Side-chain recognition in a minibinder against an OsmC family protein

The target is an OsmC family protein from Actinoplanes: MALVQSGQTASVASIRDHAVVMDRPSSHGGSDAGPMGGETLLAAVGGCFMSTFYAAAQARSVPIEGATSRVTGVFVANPRRFGSIHIEVSCDSCPPADLEHLVEVAERGCLVAATLRQGMAVTASVAAEPAHPRRPADAAGA

The starting design is a 92-residue minibinder: SILPLLSPEERERYERGELESKAAIVILTKNGLTLLFIPTMEDEITVYIVNSRKAIVKFLRERGIDVDVETDEELVEWLEENLGVKAIDASQ

Predicted complex (target, then binder):
């Protein structure tokens, strides 16, 4: 996927027919056009987890109404990063034993959580510039 | 102000000057409402993802806020007018 600059500080990701906007709050020099990258990361963790949770409930014929999740990322230093991420789920419509089982299934089946739990390399580079054809006039003037 | 969305524990942390930022967005989709509330402390970020009008009303009640609304649109309007929550319509 590609992220495209929007204004001075926002980035927009185009994902199929959807857009995800990320920015910084005005108090941190942004335009507040969307959540920060770290906030969006936590939302993605919660989103993947809850999608797995709903699929598990559907497969087991457990009706789910009005589920809530609380995703907490705790910082550690040097460098500043999330040292832990915790997902807490509540659902009044679900018997406690079913809720516990569904959470266990989702924890095992959530791609994003599994990826973060293992850790992996994250690297960056500058893209190479495309070659420019040499103009005949430039060569003749030399 | 969205400060009333803070939990009692988060309110105590706010009073100690530990809250660095806060954001709240309510999103209307074809499948209903979602409230996102993101209190950011100096040592952690928390994202609350509260799905449905019923769950949002319960979330507010846990914070001492009683809301008597019958539709998703009424709850969105209440959140905008009383707390300044930004609303996004993604139902089209």

The site consists of a target strand, A67 to F75, and the helical surface beside it, including E39, L42 and G46. The binder's third strand, E44 to N51, pairs with the target strand through backbone hydrogen bonds. Its side chains alternate, with I45, V47 and I49 facing the target helix and E44, T46, Y48 and V50 lying over the target strand. All structures here are computed, and every effect reflects how a prediction model rates the interface, not a measurement. Each mutant is built on the current lead, initially the starting design, and compared with it. All changes are to the binder.

T46D+K54E lowers predicted affinity. T46 rests against target R70 and hydrogen-bonds to target T72; aspartate keeps a bond to T72 and forms a salt bridge with R70. In the binder's second helix, K54 grazes target E65, whereas glutamate finds no steady partner. Aspartate's poor fit to strands, or an acid placed near E65, may outweigh the new bridge.

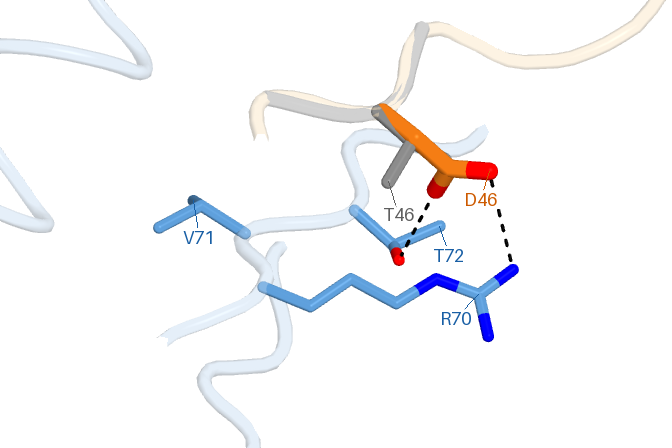
T46D beside target R70, V71 and T72, with the old side chain gray, the new one orange and target residues blue. Here and below, any dashes link polar atoms that lie close in one sampled model; the text follows the consensus of the predictions, so the two can differ.

I49V+V50I is predicted to bind more weakly. Valine at 49 keeps the backbone bond to target S69 but no longer reaches target G46. The larger residue at 50 only brushes target T68, and binder K58 loses its packing against target D92. Glycine leaves a hollow on a helix surface, which isoleucine's extra carbon probably helps to cover.

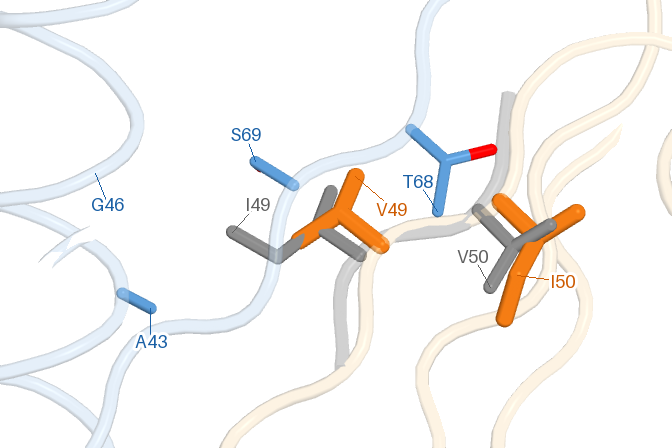
I49V+V50I with target A43, G46, T68 and S69.

With E44S+V50S, predicted binding is essentially unchanged. Serine at 44 still meets target V74 but gives up T72, and serine at 50 only skims target A67 and T68. Binder N51 loses its bonds to A67, while binder K58 trades its salt bridge with target D92 for a hydrogen bond to target S90. These contacts seem negotiable, and the starting design remains the current lead.

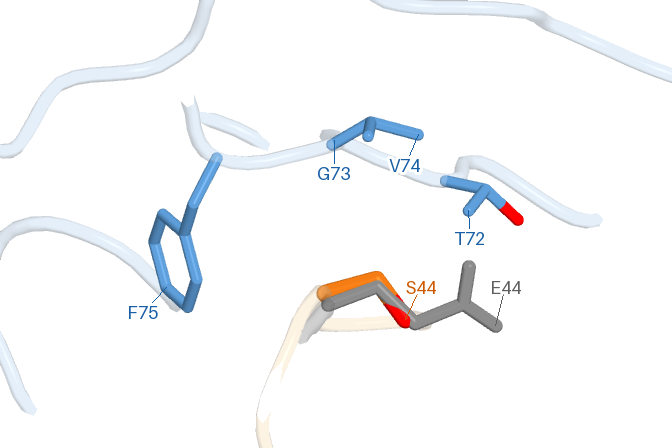
E44S with target T72, G73, V74 and F75.

E42K+Y48R+K58R underperforms in silico, and the model cannot place it with confidence. In the current lead, loop residue E42 lies marginally against target F75 and R80, Y48 packs and hydrogen-bonds with target R70, and K58 pairs with target D92. The changes put positive charges near both target arginines, so repulsion is a plausible but unproven cause.

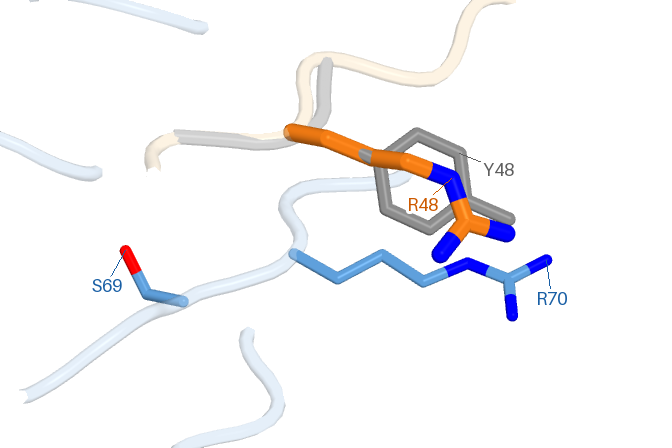
Y48R with target S69 and R70.

Predicted affinity is lower for I38M+V47Q. Methionine in the binder's second strand touches target E39, as isoleucine did. Glutamine at 47 keeps the backbone bond to target V71 but contacts A43 instead of L42, and the packing of binder I49 and K58 is lost. A long polar side chain probably suits this nonpolar spot poorly.

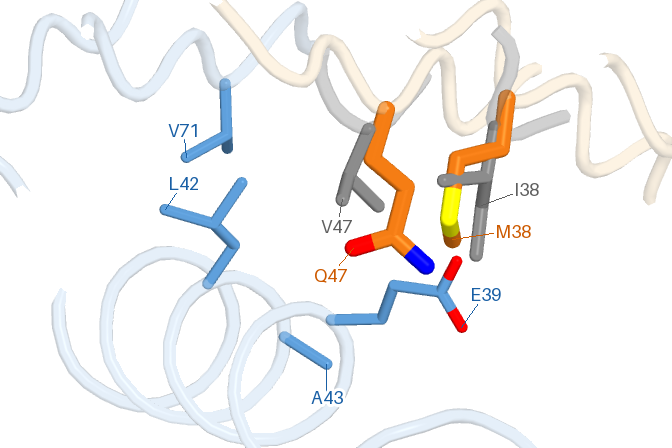
I38M+V47Q with target E39, L42, A43 and V71.

E10D+V47I is strongly disfavored by the calculation, which finds no reliable binding arrangement. E10, in the binder's first helix, had only a glancing contact with target R70, whereas V47 sat against target L42 in the middle of the paired strand. Even one added carbon may crowd that space, although the shorter acid at 10 could also contribute.

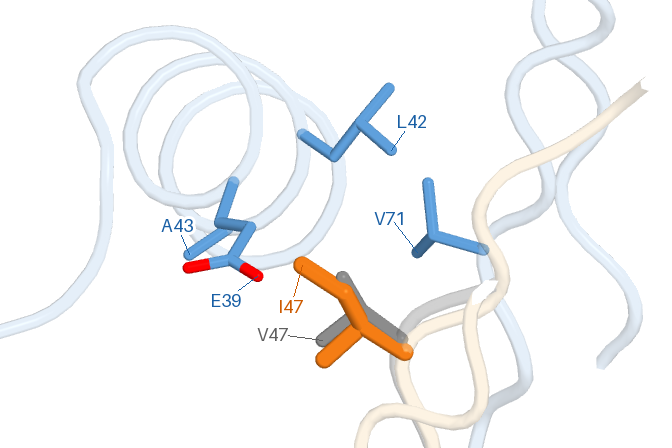
V47I with target E39, L42, A43 and V71.

I45V+V47L+V50E is predicted to bind far more weakly, again without a trustworthy placement. I45 had nestled among target E39, L42, F75 and F82, with V47 against L42 and V50 against T68. Shrinking one inward-facing residue while enlarging the next could spoil the fit, but the new charge at 50 cannot be excluded as a cause.

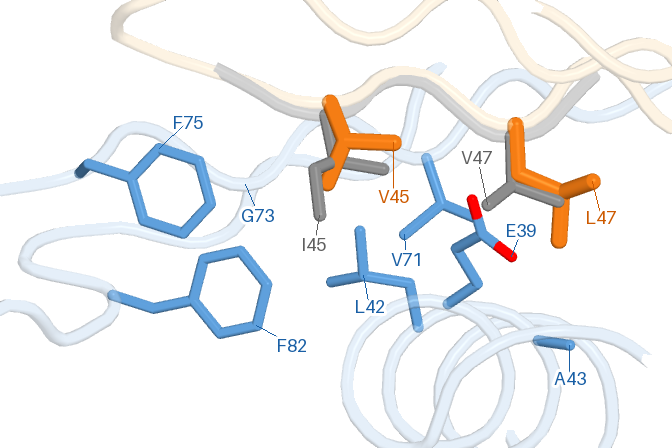
I45V+V47L, laid onto the earlier design's pose, with target E39, L42, A43, V71, G73, F75 and F82.

N31G+T46I improves predicted binding and becomes the current lead. Loop position 31 has no steady target contact in either form. Isoleucine at 46 gives up the hydrogen bond to target T72 but stays against R70, and binder E10 gains a salt bridge with that arginine. Binder N51 loses a bond to target A67, and A55 its packing on target G66. A strand-favoring, nonpolar side chain plausibly suits the arginine's hydrocarbon stem, though the glycine may share the credit.

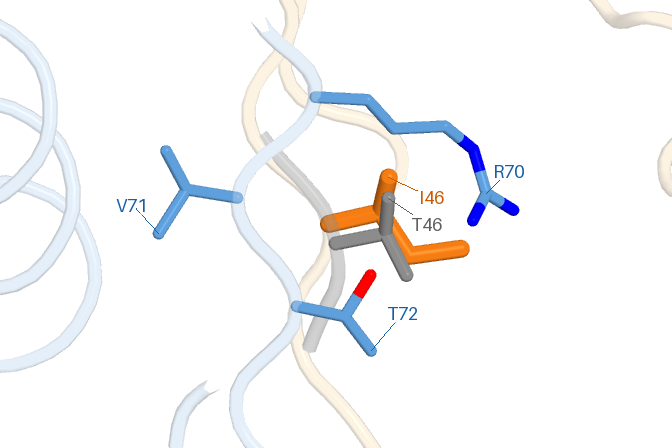
T46I with target R70, V71 and T72.

Predicted affinity is much lower for E42I+V47S+A55T. Position 42 keeps a backbone hydrogen bond to target R80, and threonine at 55 gains a bond to the target G66 backbone. Serine at 47 still pairs with target V71 but loses valine's contacts with L42 and A43. The bridge from binder E10 to target R70 and the packing of binder K58 also disappear, while binder S21 bonds to target E39. An underfilled nonpolar pocket at 47 is a likely culprit.

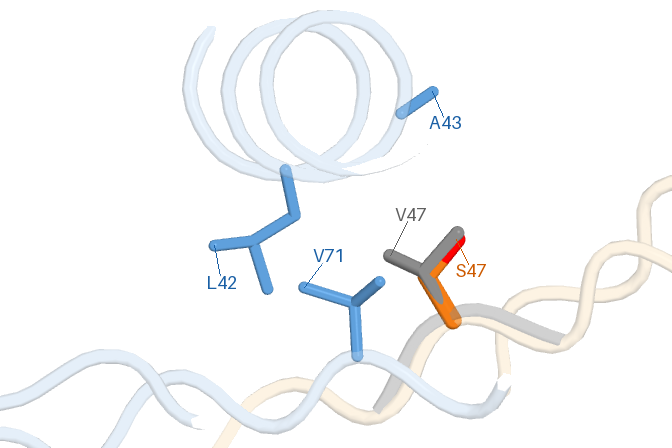
V47S with target L42, A43 and V71.

E42Y+E80R outperforms the current lead in silico and replaces it. Tyrosine makes the same backbone bond to target R80 that glutamate did, and binder position 80, in the third helix, has no steady contact before or after. The contacts do not explain the gain.

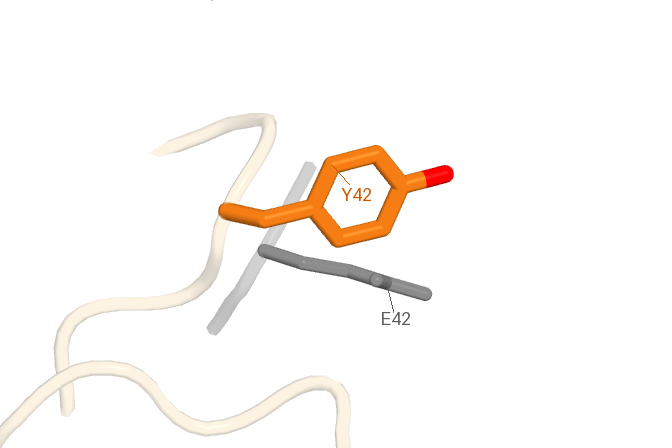
E42Y, with no target residue close enough to be drawn.

E20D+A23S leaves predicted binding about the same and is not carried forward. In the binder's first strand, E20 only brushes target S27 and H28, whereas aspartate lies against H28 and hydrogen-bonds to it. Position 23 has no steady partner either way. The added bond brings no evident net benefit.

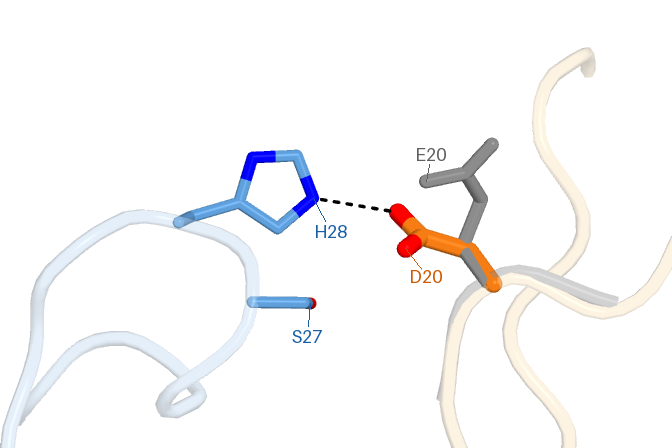
E20D with target S27 and H28.

E20D+I27T+I65L is predicted to bind more tightly and becomes the current lead. Aspartate again bonds to target H28, while binder positions 27 and 65 make no steady target contact. Because the same bond appeared in the preceding mutant without a gain, the other changes may act through the binder's own fold, which the interface contacts cannot confirm.

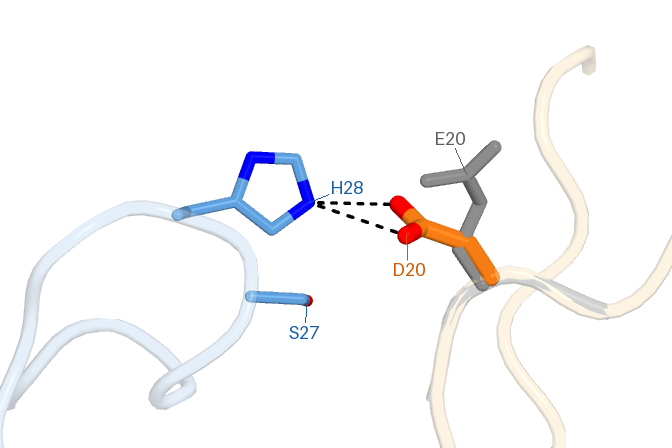
E20D with target S27 and H28.

K22I+E44P sharply reduces predicted binding. Position 22 has no steady contact, and proline at 44 still touches target T72 and V74. The neighboring binder D43, however, loses its backbone pairing with target F75 and meets that residue in other ways. Binder I45 leaves target G38 and the bridge from binder E10 to target R70 breaks, although binder D20 gains a bond to target S27. Proline lacks an amide hydrogen and restricts the backbone, so it probably distorts the start of the strand.

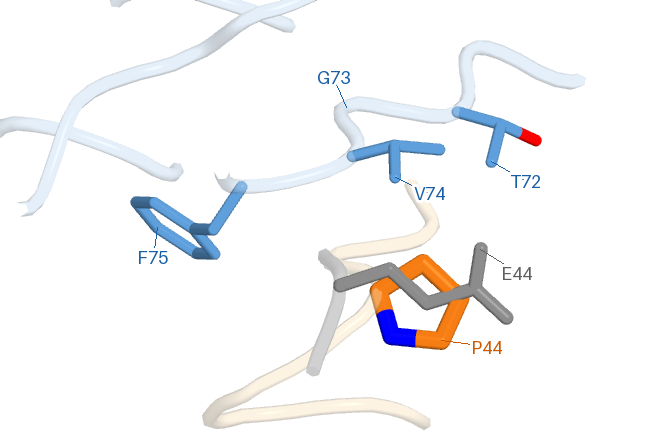
E44P with target T72, G73, V74 and F75.

A23S+E44P also underperforms by a wide margin in silico. Position 23 stays clear of the target, and the same contacts shift around the proline, including the backbone pairing with target F75. Since A23S appeared earlier in a neutral mutant, suspicion falls on E44P.

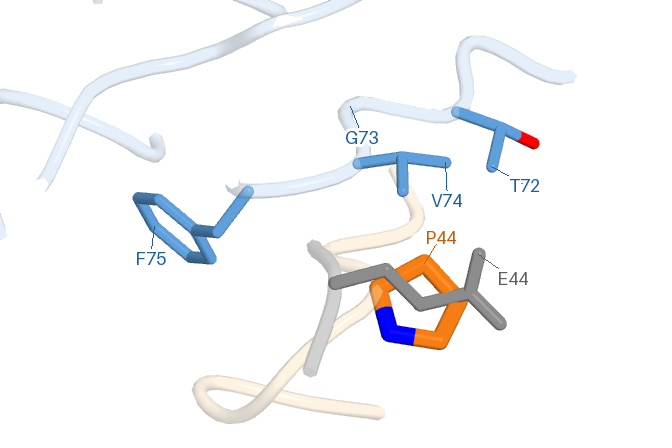
E44P with target T72, G73, V74 and F75.

For I45L+I46A, predicted affinity is far lower. Leucine keeps the contacts with target E39, L42, F75 and F82 but misses G38, and alanine scarcely reaches target R70. Hydrogen bonds from binder D20 to target H28 and from binder T40 to target E39 vanish, while binder K86 gains a salt bridge with target D32. Both changes remove beta-branched residues, so weaker strand preference may compound the lost packing.

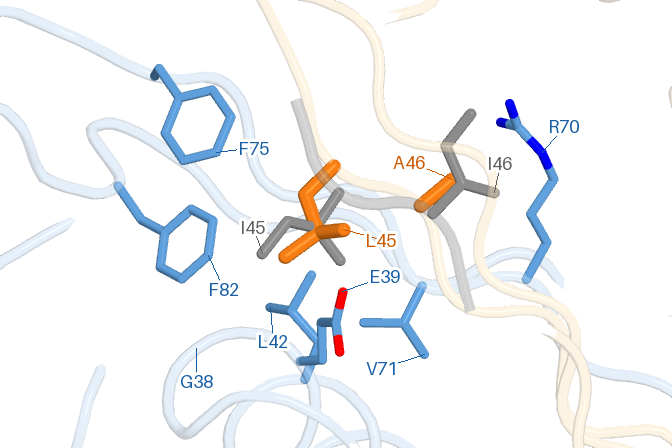
I45L+I46A with target G38, E39, L42, R70, V71, F75 and F82.

The calculation strongly disfavors I2L+E44P+V76I. Binder positions 2 and 76 have no steady target contact, and the proline again comes with loss of the backbone pairing to target F75 and the bridge to target R70. The same pattern with different accompanying changes, set against the earlier tolerance of serine, points to a backbone problem at 44.

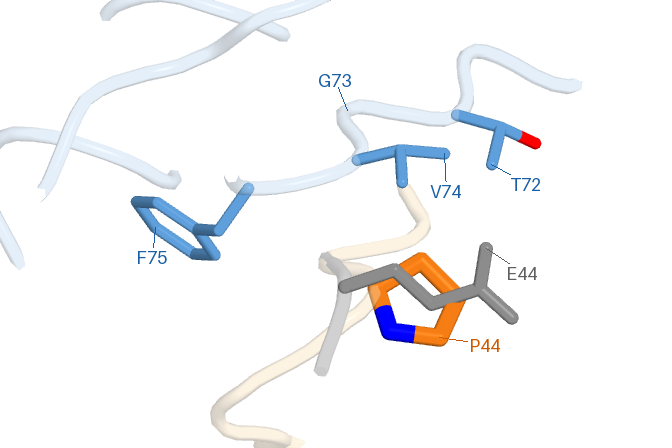
E44P with target T72, G73, V74 and F75.

The best design overall carries E20D+I27T+N31G+E42Y+T46I+I65L+E80R. It has a confidently modelled interface and is predicted to bind far more tightly than the starting design. Its sequence is: SILPLLSPEERERYERGELDSKAAIVTLTKGGLTLLFIPTMYDEIIVYIVNSRKAIVKFLRERGLDVDVETDEELVEWLRENLGVKAIDASQ

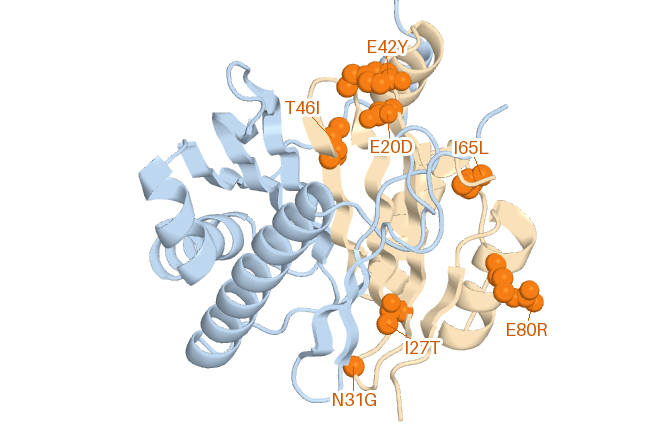
The final complex, with the target pale blue, the binder pale orange and side chains that differ from the start as orange spheres.

The predictions favor a regular binder strand whose backbone pairs with target F75, G73, V71, S69 and A67. Its inward face should be nonpolar and closely sized: isoleucine at 45 against target L42, F75 and F82, valine at 47 against L42 and A43, and isoleucine at 49 over G46. Every mutant altering one of these fares worse, although always with other changes present. On the outward face, the favored arrangement surrounds target R70 with binder I46, Y48 and the acid E10. At the margins, the best design keeps binder D20 by target H28, K54 by E65 and K58 by D92, with less evidence for their individual worth.

Binder positions 44 and 50 appear to tolerate serine, but the calculations argue against proline at 44, larger or polar residues at 47, aspartate or alanine at 46 and, more tentatively, positive charges near the target's arginines. An extra hydrogen bond or salt bridge does not reliably raise predicted affinity; the models favor preserving strand geometry and snug packing first.